# Shaping an antibody Fv against a bacterial hemerythrin-like protein

The surface this antibody covers is largely helical and rich in charge, with acidic side chains lying among arginines and a few nonpolar groups. It belongs to a bacterial hemerythrin-like domain-containing protein. All structures and outcomes below come from computed models of the interface, not from measurement.

Target sequence: MPLITWGPQILVGIEIVDRQHKRLVDLINELHEAMQENRSAEVLGHTFRELVDYTHTHFRTEENLLQKHGYENYAQHRKEHYIFTDQIEIYRDRFEAGALSVTQLLMEYLRGWLVTHITSSDRAYVPTLRAAGIN

Starting Fv: VH: QVQLQQSGPELVKPGASVKISCKASGYTFTSYYMSWVKQRPGEGPEWIGRILPSDGITSSTGKFKDKATLTADKSSNTAYIHLSSLTSEDSAVYFCARSTLSMGAAYWGQGTTLTVSS VL: DIQMTQSPASLSASVGEAVTITCRLSENVPSFIAWYQQKQGKSPQLLVYRDDFLAEGVPSRFSGSGSGTQFSLKINSLQPEDFGTYYCQHSEYKTATFGGGTKLEIK

Predicted starting complex, target first:
Amino acid sequence: MPLITWGPQILVGIEIVDRQHKRLVDLINELHEAMQENRSAEVLGHTFRELVDYTHTHFRTEENLLQKHGYENYAQHRKEHYIFTDQIEIYRDRFEAGALSVTQLLMEYLRGWLVTHITSSDRAYVPTLRAAGIN
Amino acid sequence: QVQLQQSGPELVKPGASVKISCKASGYTFTSYYMSWVKQRPGEGPEWIGRILPSDGITSSTGKFKDKATLTADKSSNTAYIHLSSLTSEDSAVYFCARSTLSMGAAYWGQGTTLTVSS
Amino acid sequence: DIQMTQSPASLSASVGEAVTITCRLSENVPSFIAWYQQKQGKSPQLLVYRDDFLAEGVPSRFSGSGSGTQFSLKINSLQPEDFGTYYCQHSEYKTATFGGGTKLEIK
């Protein structure tokens, strides 16, 4: 079973957002599988870099939508993104240095953070986006 | 309560080396970068580099690559900067600061004055 | 390497006035801007991080703004305690750089 099972329980109902969330889930599951298979530090580091890069792309998409359409809690939502950004950049340094011993803790953190963020913070902005005609 | 306590002032001769310490308390030492900053009298601060104490991973500007070596001791929650081959240009106040990429440095040590004089 | 230009280098203003300090990057790259205040003989104090978030305990008369290559710190209704030197700092993945500073003095 993948670390995160994609399904209706993590859909928010905004097409571009759900597509990008699916990509994040796929990258997290790919990283988890690579760690379970004991792939090289170079492979793990590269895979994690793809996840970090796409996370930035996704956060920019969300933040732009929320700012453009006047989401009431935009500042708090950005803050959740920035806290996560700082943590994954630290883990990126560790992966690039070959520090594989922290991989399982990272995978549990990524799963918990992403699922909670999607199902609470991302869902909270959906009414604002729908009122603006974003589906 | 986050606190960063630096070692006391240093007066040294040109050509010597010095090691300045920064003892951290009130947070998980291994979970944040520790950055080091140089400030000469009458000048602005200058970023030297940072260390991730969990693994000893460092990065620094090229200017300081051969001048400064950053280390950390996890058992004592202490970060260090080692400055070598000292000249009068190294006379400055040196600060440690707990930092992250996006949230800046909210917690600073009190500064350590280094004077290099013949 | 990315150049950072802070302006003005010095600024005179009266209590109650508003002032704006600017930092400009030579390239539009992802970066995080922080603003610091420093009093003579003291450590820098964080005012703003991530471009526009106020640090804890910082009065609301301070605000950060900007995107892309240009970022600003604004101080509305200056108070006597606001005089000192201000620095911007940009942070990238592995390095950070301070601006040249802006000395804010009482007119």

Numbering is sequential along each chain. Antibody residues carry HC (heavy chain) or LC (light chain), and residues without a prefix belong to the target. Each design is made from, and compared with, the best so far, called the reference.

## Design 1: F to Y at LC position 32, Y to H at LC position 93

LC F32, in CDR-L1, only grazes T85. LC Y93, in CDR-L3, rests against R92 and E96 and hydrogen-bonds to D93 and E96.

The pair is predicted to be advantageous and becomes the reference. LC Y32 packs against H56 and T85, LC H93 hydrogen-bonds to E89, R92 and E96, and HC R50 gains a salt bridge to E89. Histidine can both donate and accept hydrogen bonds, which may suit this patch of mixed charge.

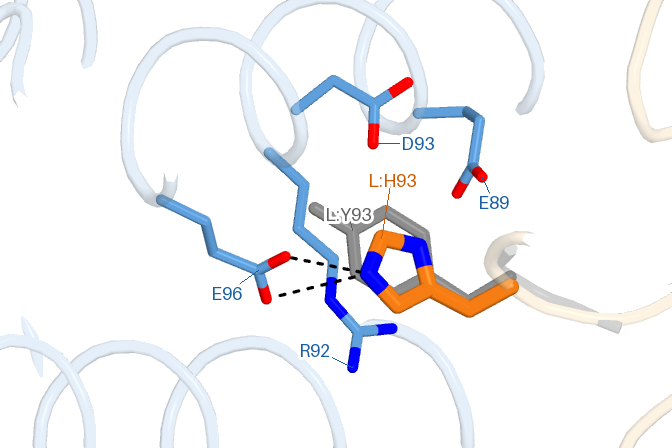
Y to H at LC position 93 near target E89, R92, D93 and E96, with the old binder laid onto the new pose (old side chain gray, new orange, target blue). In every panel, a dashed line is a polar contact in that particular model; the text goes by what most predictions agree on, which may be fewer bonds.

## Design 2: T to S at HC position 100, M to R at HC position 103, F to I at LC position 53

In CDR-H3, HC T100 hydrogen-bonds to D86 and HC M103 lies against Y82. LC F53, in CDR-L2, touches R78.

The modelled interface improves, and all three mutations are carried forward. HC S100 keeps the hydrogen bond, LC I53 contacts both R78 and Y82, and HC R103 forms a salt bridge with D86. The new charge pair plausibly helps, although this design cannot apportion credit.

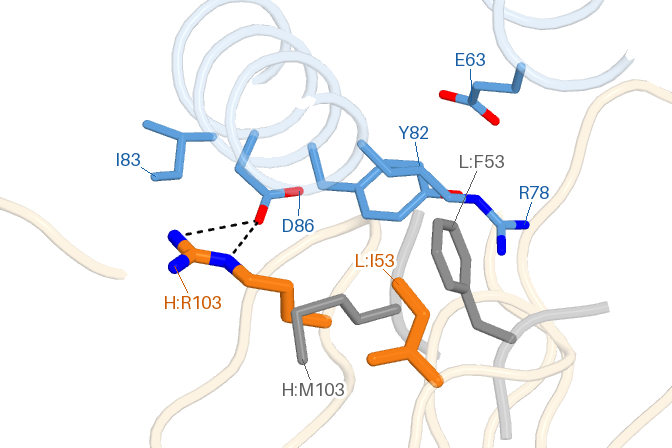
F to I at LC position 53 and M to R at HC position 103, with target R78, Y82 and D86.

## Design 3: Y to W at HC position 33, R to K at HC position 103, Y to R at LC position 32

HC Y33, in CDR-H1, covers I90 and hydrogen-bonds to D93 and the E89 backbone. HC R103 pairs with D86, and LC Y32 meets H56 and T85.

The calculation strongly disfavors the combination and finds no reliable binding arrangement. Tryptophan's bulk and missing hydroxyl may matter, but any of the three mutations could be responsible.

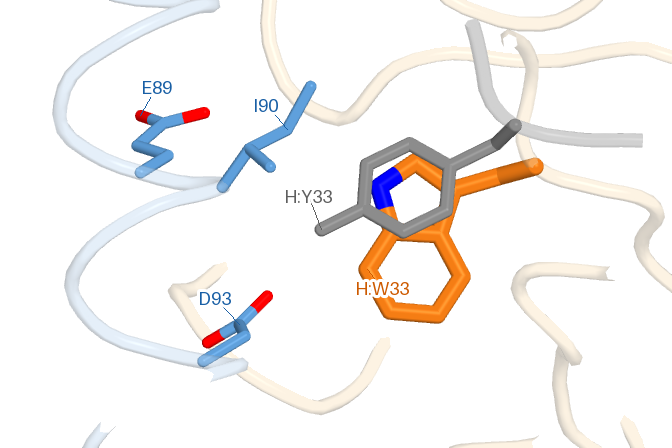
Y to W at HC position 33, with target E89, I90 and D93.

## Design 4: R to H at HC position 50, D to W at HC position 55

Both CDR-H2 residues form salt bridges, HC R50 with E89 and D93, and HC D55 with R94.

Predicted binding diminishes sharply. HC H50 scarcely reaches D93, while HC W55 lies against R94 and A99. Added packing apparently cannot replace the lost charge pairs.

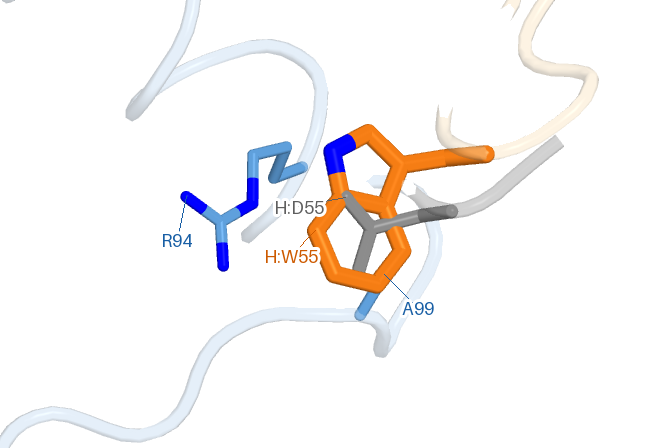
D to W at HC position 55, with target R94 and A99.

## Design 5: V to G at LC position 29, D to E at LC position 51

Neither LC V29, in CDR-L1, nor LC D51, in CDR-L2, makes a consistent target contact.

These mutations are predicted to boost binding, and both enter the reference. LC G29 just brushes H56, and LC E51 forms a salt bridge with R60. Glutamate's extra methylene probably brings the charge within reach, though glycine may also contribute by altering its loop.

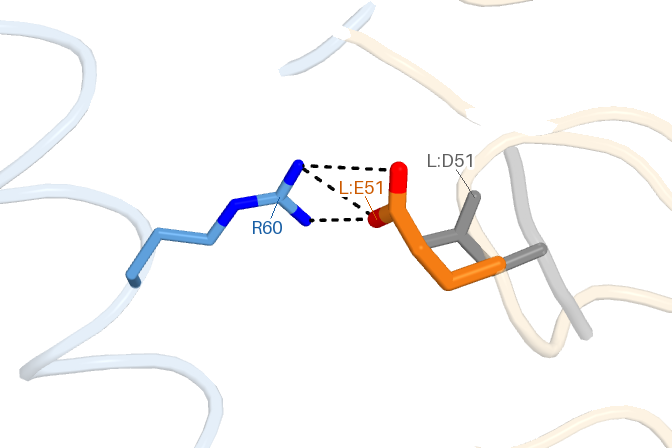
D to E at LC position 51, with target R60.

## Design 6: S to A at HC position 100, S to N at HC position 102

Both serines hydrogen-bond to D86, and HC S102 also does so through its backbone.

The modelled interface deteriorates markedly. HC A100 nearly loses contact, while HC N102 bonds to T85 and D86 and presses against Y82. HC R50 loses its salt bridge to E89, so the larger asparagine may shift the fit, but the contacts give no clear explanation.

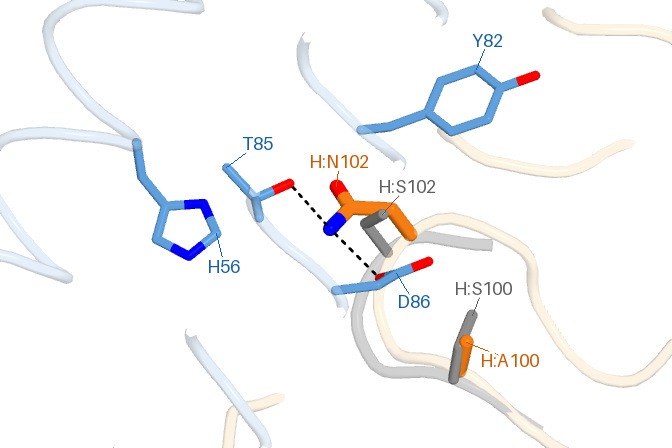
S to N at HC position 102 and S to A at HC position 100, with target Y82, T85 and D86.

## Design 7: S to T at HC position 100, D to E at LC position 52, H to Y at LC position 93

HC S100 bonds to D86, LC D52 pairs with R78, and LC H93 engages E89, R92 and E96.

Together the mutations are predicted to be highly damaging, leaving no trustworthy model of the complex. Two restore starting residues, which casts some suspicion on the longer LC E52, but its effect is not isolated.

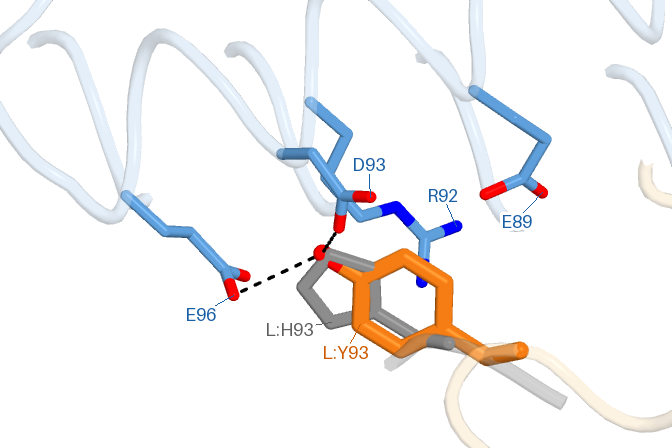
H to Y at LC position 93, with target E89, R92, D93 and E96.

## Design 8: I to F at LC position 53, H to Y at LC position 93

LC I53 spans R78 and Y82, while LC H93 hydrogen-bonds to E89, R92 and E96.

This return to two starting residues is disfavored by the calculation. LC F53 contacts only R78, and LC Y93 keeps only the hydrogen bond to E96. The smaller residues seem to fit better, at least as a pair.

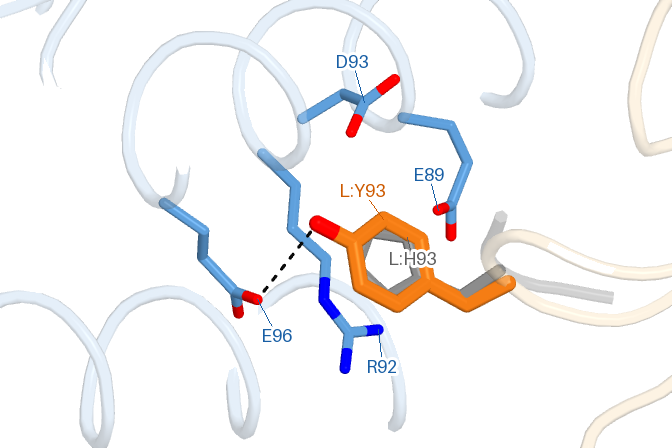
H to Y at LC position 93, beside target E89, R92, D93 and E96.

## Design 9: R to M at HC position 103, I to F at LC position 53, H to Y at LC position 93

HC R103 lies against Y82 and pairs with D86. The LC residues start with the same contacts as in design 8.

Binding is predicted to diminish greatly. HC M103 retains Y82 but cannot form the salt bridge, while LC F53 and LC Y93 still pack against the target. Only HC position 103 separates this design from the milder loss in design 8, supporting a role for arginine's charge.

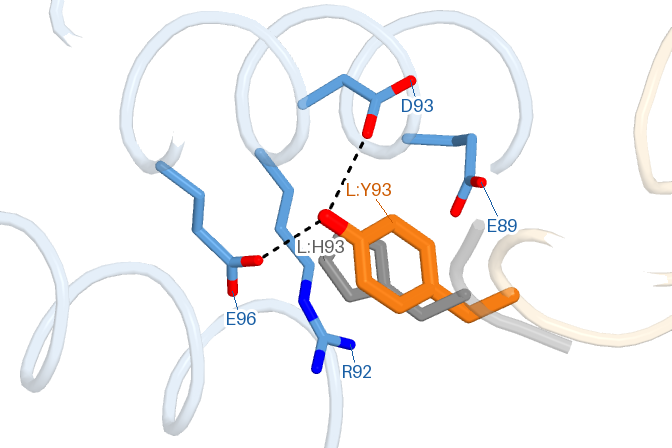
H to Y at LC position 93, alongside target E89, R92, D93 and E96.

## Design 10: S to N at HC position 100, S to A at HC position 102

In the reference, both serine hydroxyls hydrogen-bond to D86.

The exchange is predicted to be tolerated, with no clear gain, so the reference stays. Both side-chain bonds disappear, but HC A102 keeps its backbone bond to D86 and packs against Y82 and T85. The HC L101 backbone adds another bond to D86, which may compensate.

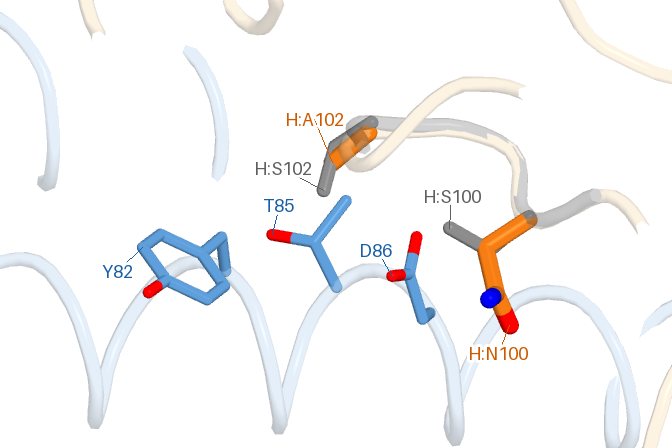
S to A at HC position 102 and S to N at HC position 100, with target Y82, T85 and D86.

## Design 11: Y to E at HC position 33, D to Q at LC position 52

HC Y33 packs against E89, I90 and D93 and hydrogen-bonds to the last. LC D52 pairs with R78.

The calculation weighs heavily against this design and yields no dependable pose. Glutamate would bring negative charge beside two target acids, and glutamine would give up a salt bridge. Either could be costly.

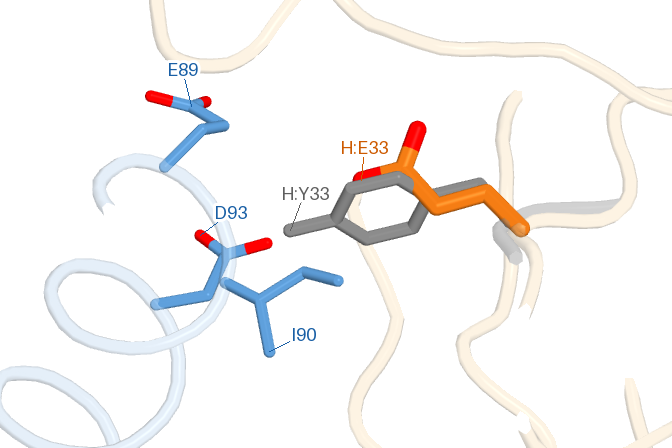
Y to E at HC position 33 near target E89, I90 and D93, with the variant laid onto the earlier design's pose.

## Design 12: R to Q at HC position 50, S to K at HC position 100

HC R50 bridges E89 and D93, and HC S100 bonds to D86.

Severe damage is predicted, and the model cannot place the antibody with confidence. As in design 4, losing HC R50 is a likely cause, although lysine may also crowd HC R103 near D86.

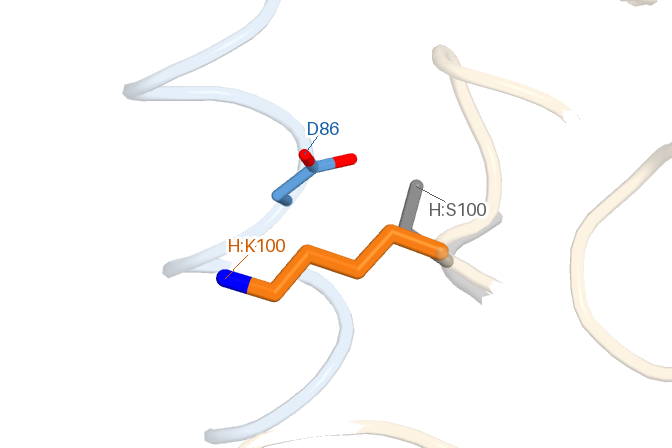
S to K at HC position 100, with target D86.

## Design 13: D to L at HC position 55, E to W at LC position 51, D to Y at LC position 52

Each acid pairs with an arginine: HC D55 with R94, LC E51 with R60, and LC D52 with R78.

The modelled interface deteriorates substantially. HC L55 and LC W51 still touch their arginines, while LC Y52 hydrogen-bonds to N64 and rests on Q67. Neutral bulk seems a poor substitute for complementary charge.

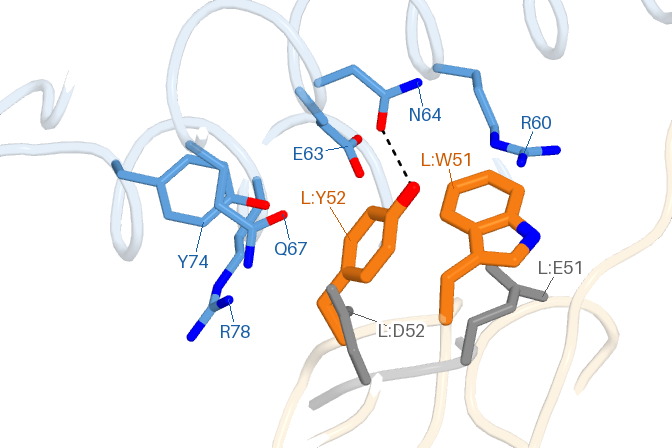
D to Y at LC position 52 and E to W at LC position 51, with target R60, N64, Q67 and R78.

## Design 14: D to R at HC position 55, S to L at HC position 100

HC D55 pairs with R94, and HC S100 hydrogen-bonds to D86.

The pair is strongly disfavored by the calculation. HC R55 leaves R94 and bonds to the A99 backbone, while HC L100 merely packs against D86. Reversing the charge opposite R94 is the likelier cause, since design 10 manages without the serine's bond.

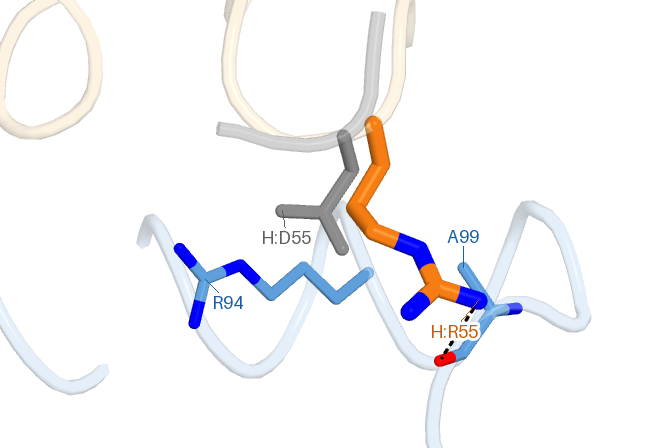
D to R at HC position 55, with target R94 and A99.

## Design 15: I to K at HC position 57, L to R at HC position 101

HC I57, in CDR-H2, packs against D93, R94 and A97. HC L101, in CDR-H3, rests on E89.

These mutations are predicted to be very damaging, and no credible complex emerges. Despite the nearby acids, long cations may disrupt the packing or be repelled by R92 and R94.

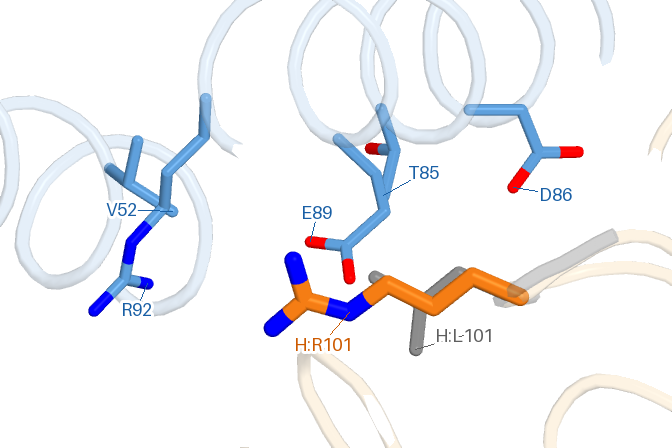
L to R at HC position 101 near target T85, D86, E89 and R92, with the variant laid onto the earlier design's pose.

## Design 16: S to L at HC position 100, P to E at LC position 30, Y to F at LC position 49

HC S100 bonds to D86, and LC P30, in CDR-L1, touches H56. The framework residue LC Y49 packs against Y82 and hydrogen-bonds to it.

Predicted binding is essentially unchanged, and the reference is retained. HC L100 and LC F49 keep their packing without hydrogen bonds, while LC E30 touches H56 and the like-charged D53. Leucine's acceptability here further implicates HC R55 in design 14.

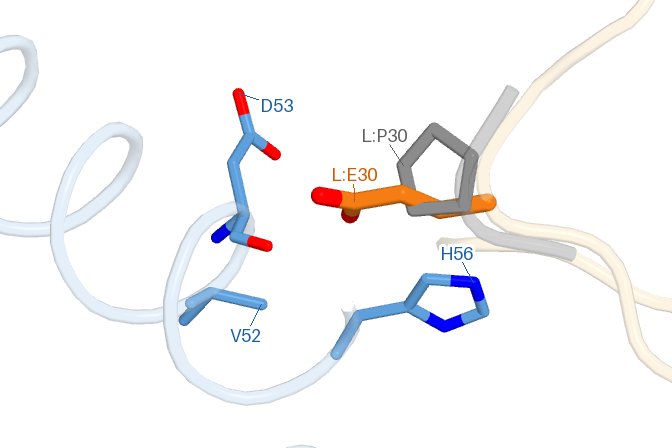
P to E at LC position 30, with target V52, D53 and H56.

## What this target wants from a binder

The best overall is design 5, which also carries the mutations of designs 1 and 2 and is predicted to be far better than the starting Fv.

Final Fv: VH: QVQLQQSGPELVKPGASVKISCKASGYTFTSYYMSWVKQRPGEGPEWIGRILPSDGITSSTGKFKDKATLTADKSSNTAYIHLSSLTSEDSAVYFCARSSLSRGAAYWGQGTTLTVSS VL: DIQMTQSPASLSASVGEAVTITCRLSENGPSYIAWYQQKQGKSPQLLVYREDILAEGVPSRFSGSGSGTQFSLKINSLQPEDFGTYYCQHSEHKTATFGGGTKLEIK

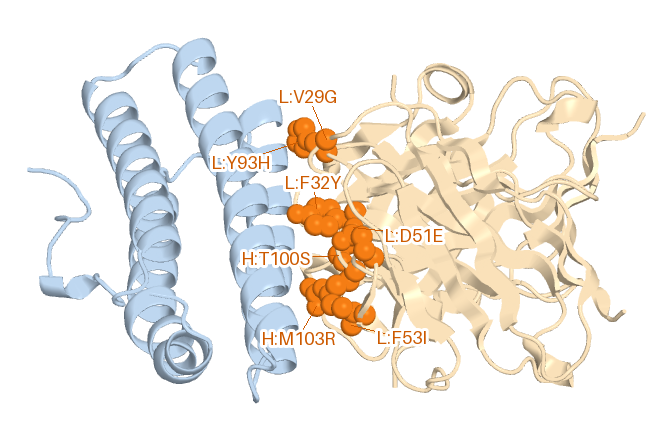
The final complex, with the target pale blue, the binder pale orange and side chains that differ from the start as orange spheres.

The predictions favor matching charges across the interface. Arginines at HC positions 50 and 103 meet the acids D86, E89 and D93, while HC D55, LC E51 and LC D52 meet R94, R60 and R78, respectively.

Around these pairs, the favored design has tyrosines at HC position 33 and LC position 32, histidine at LC position 93, and aliphatic packing from HC I57, HC L101 and LC I53. Because mutations came in groups, most of these individual preferences remain inferences. HC position 100 appears more permissive, as do LC positions 30 and 49, and a small residue seems safest at HC position 102.

The calculations argue against trading salt bridges for neutral bulk, placing like charge opposite R94, or introducing charge at HC positions 33, 57 and 101.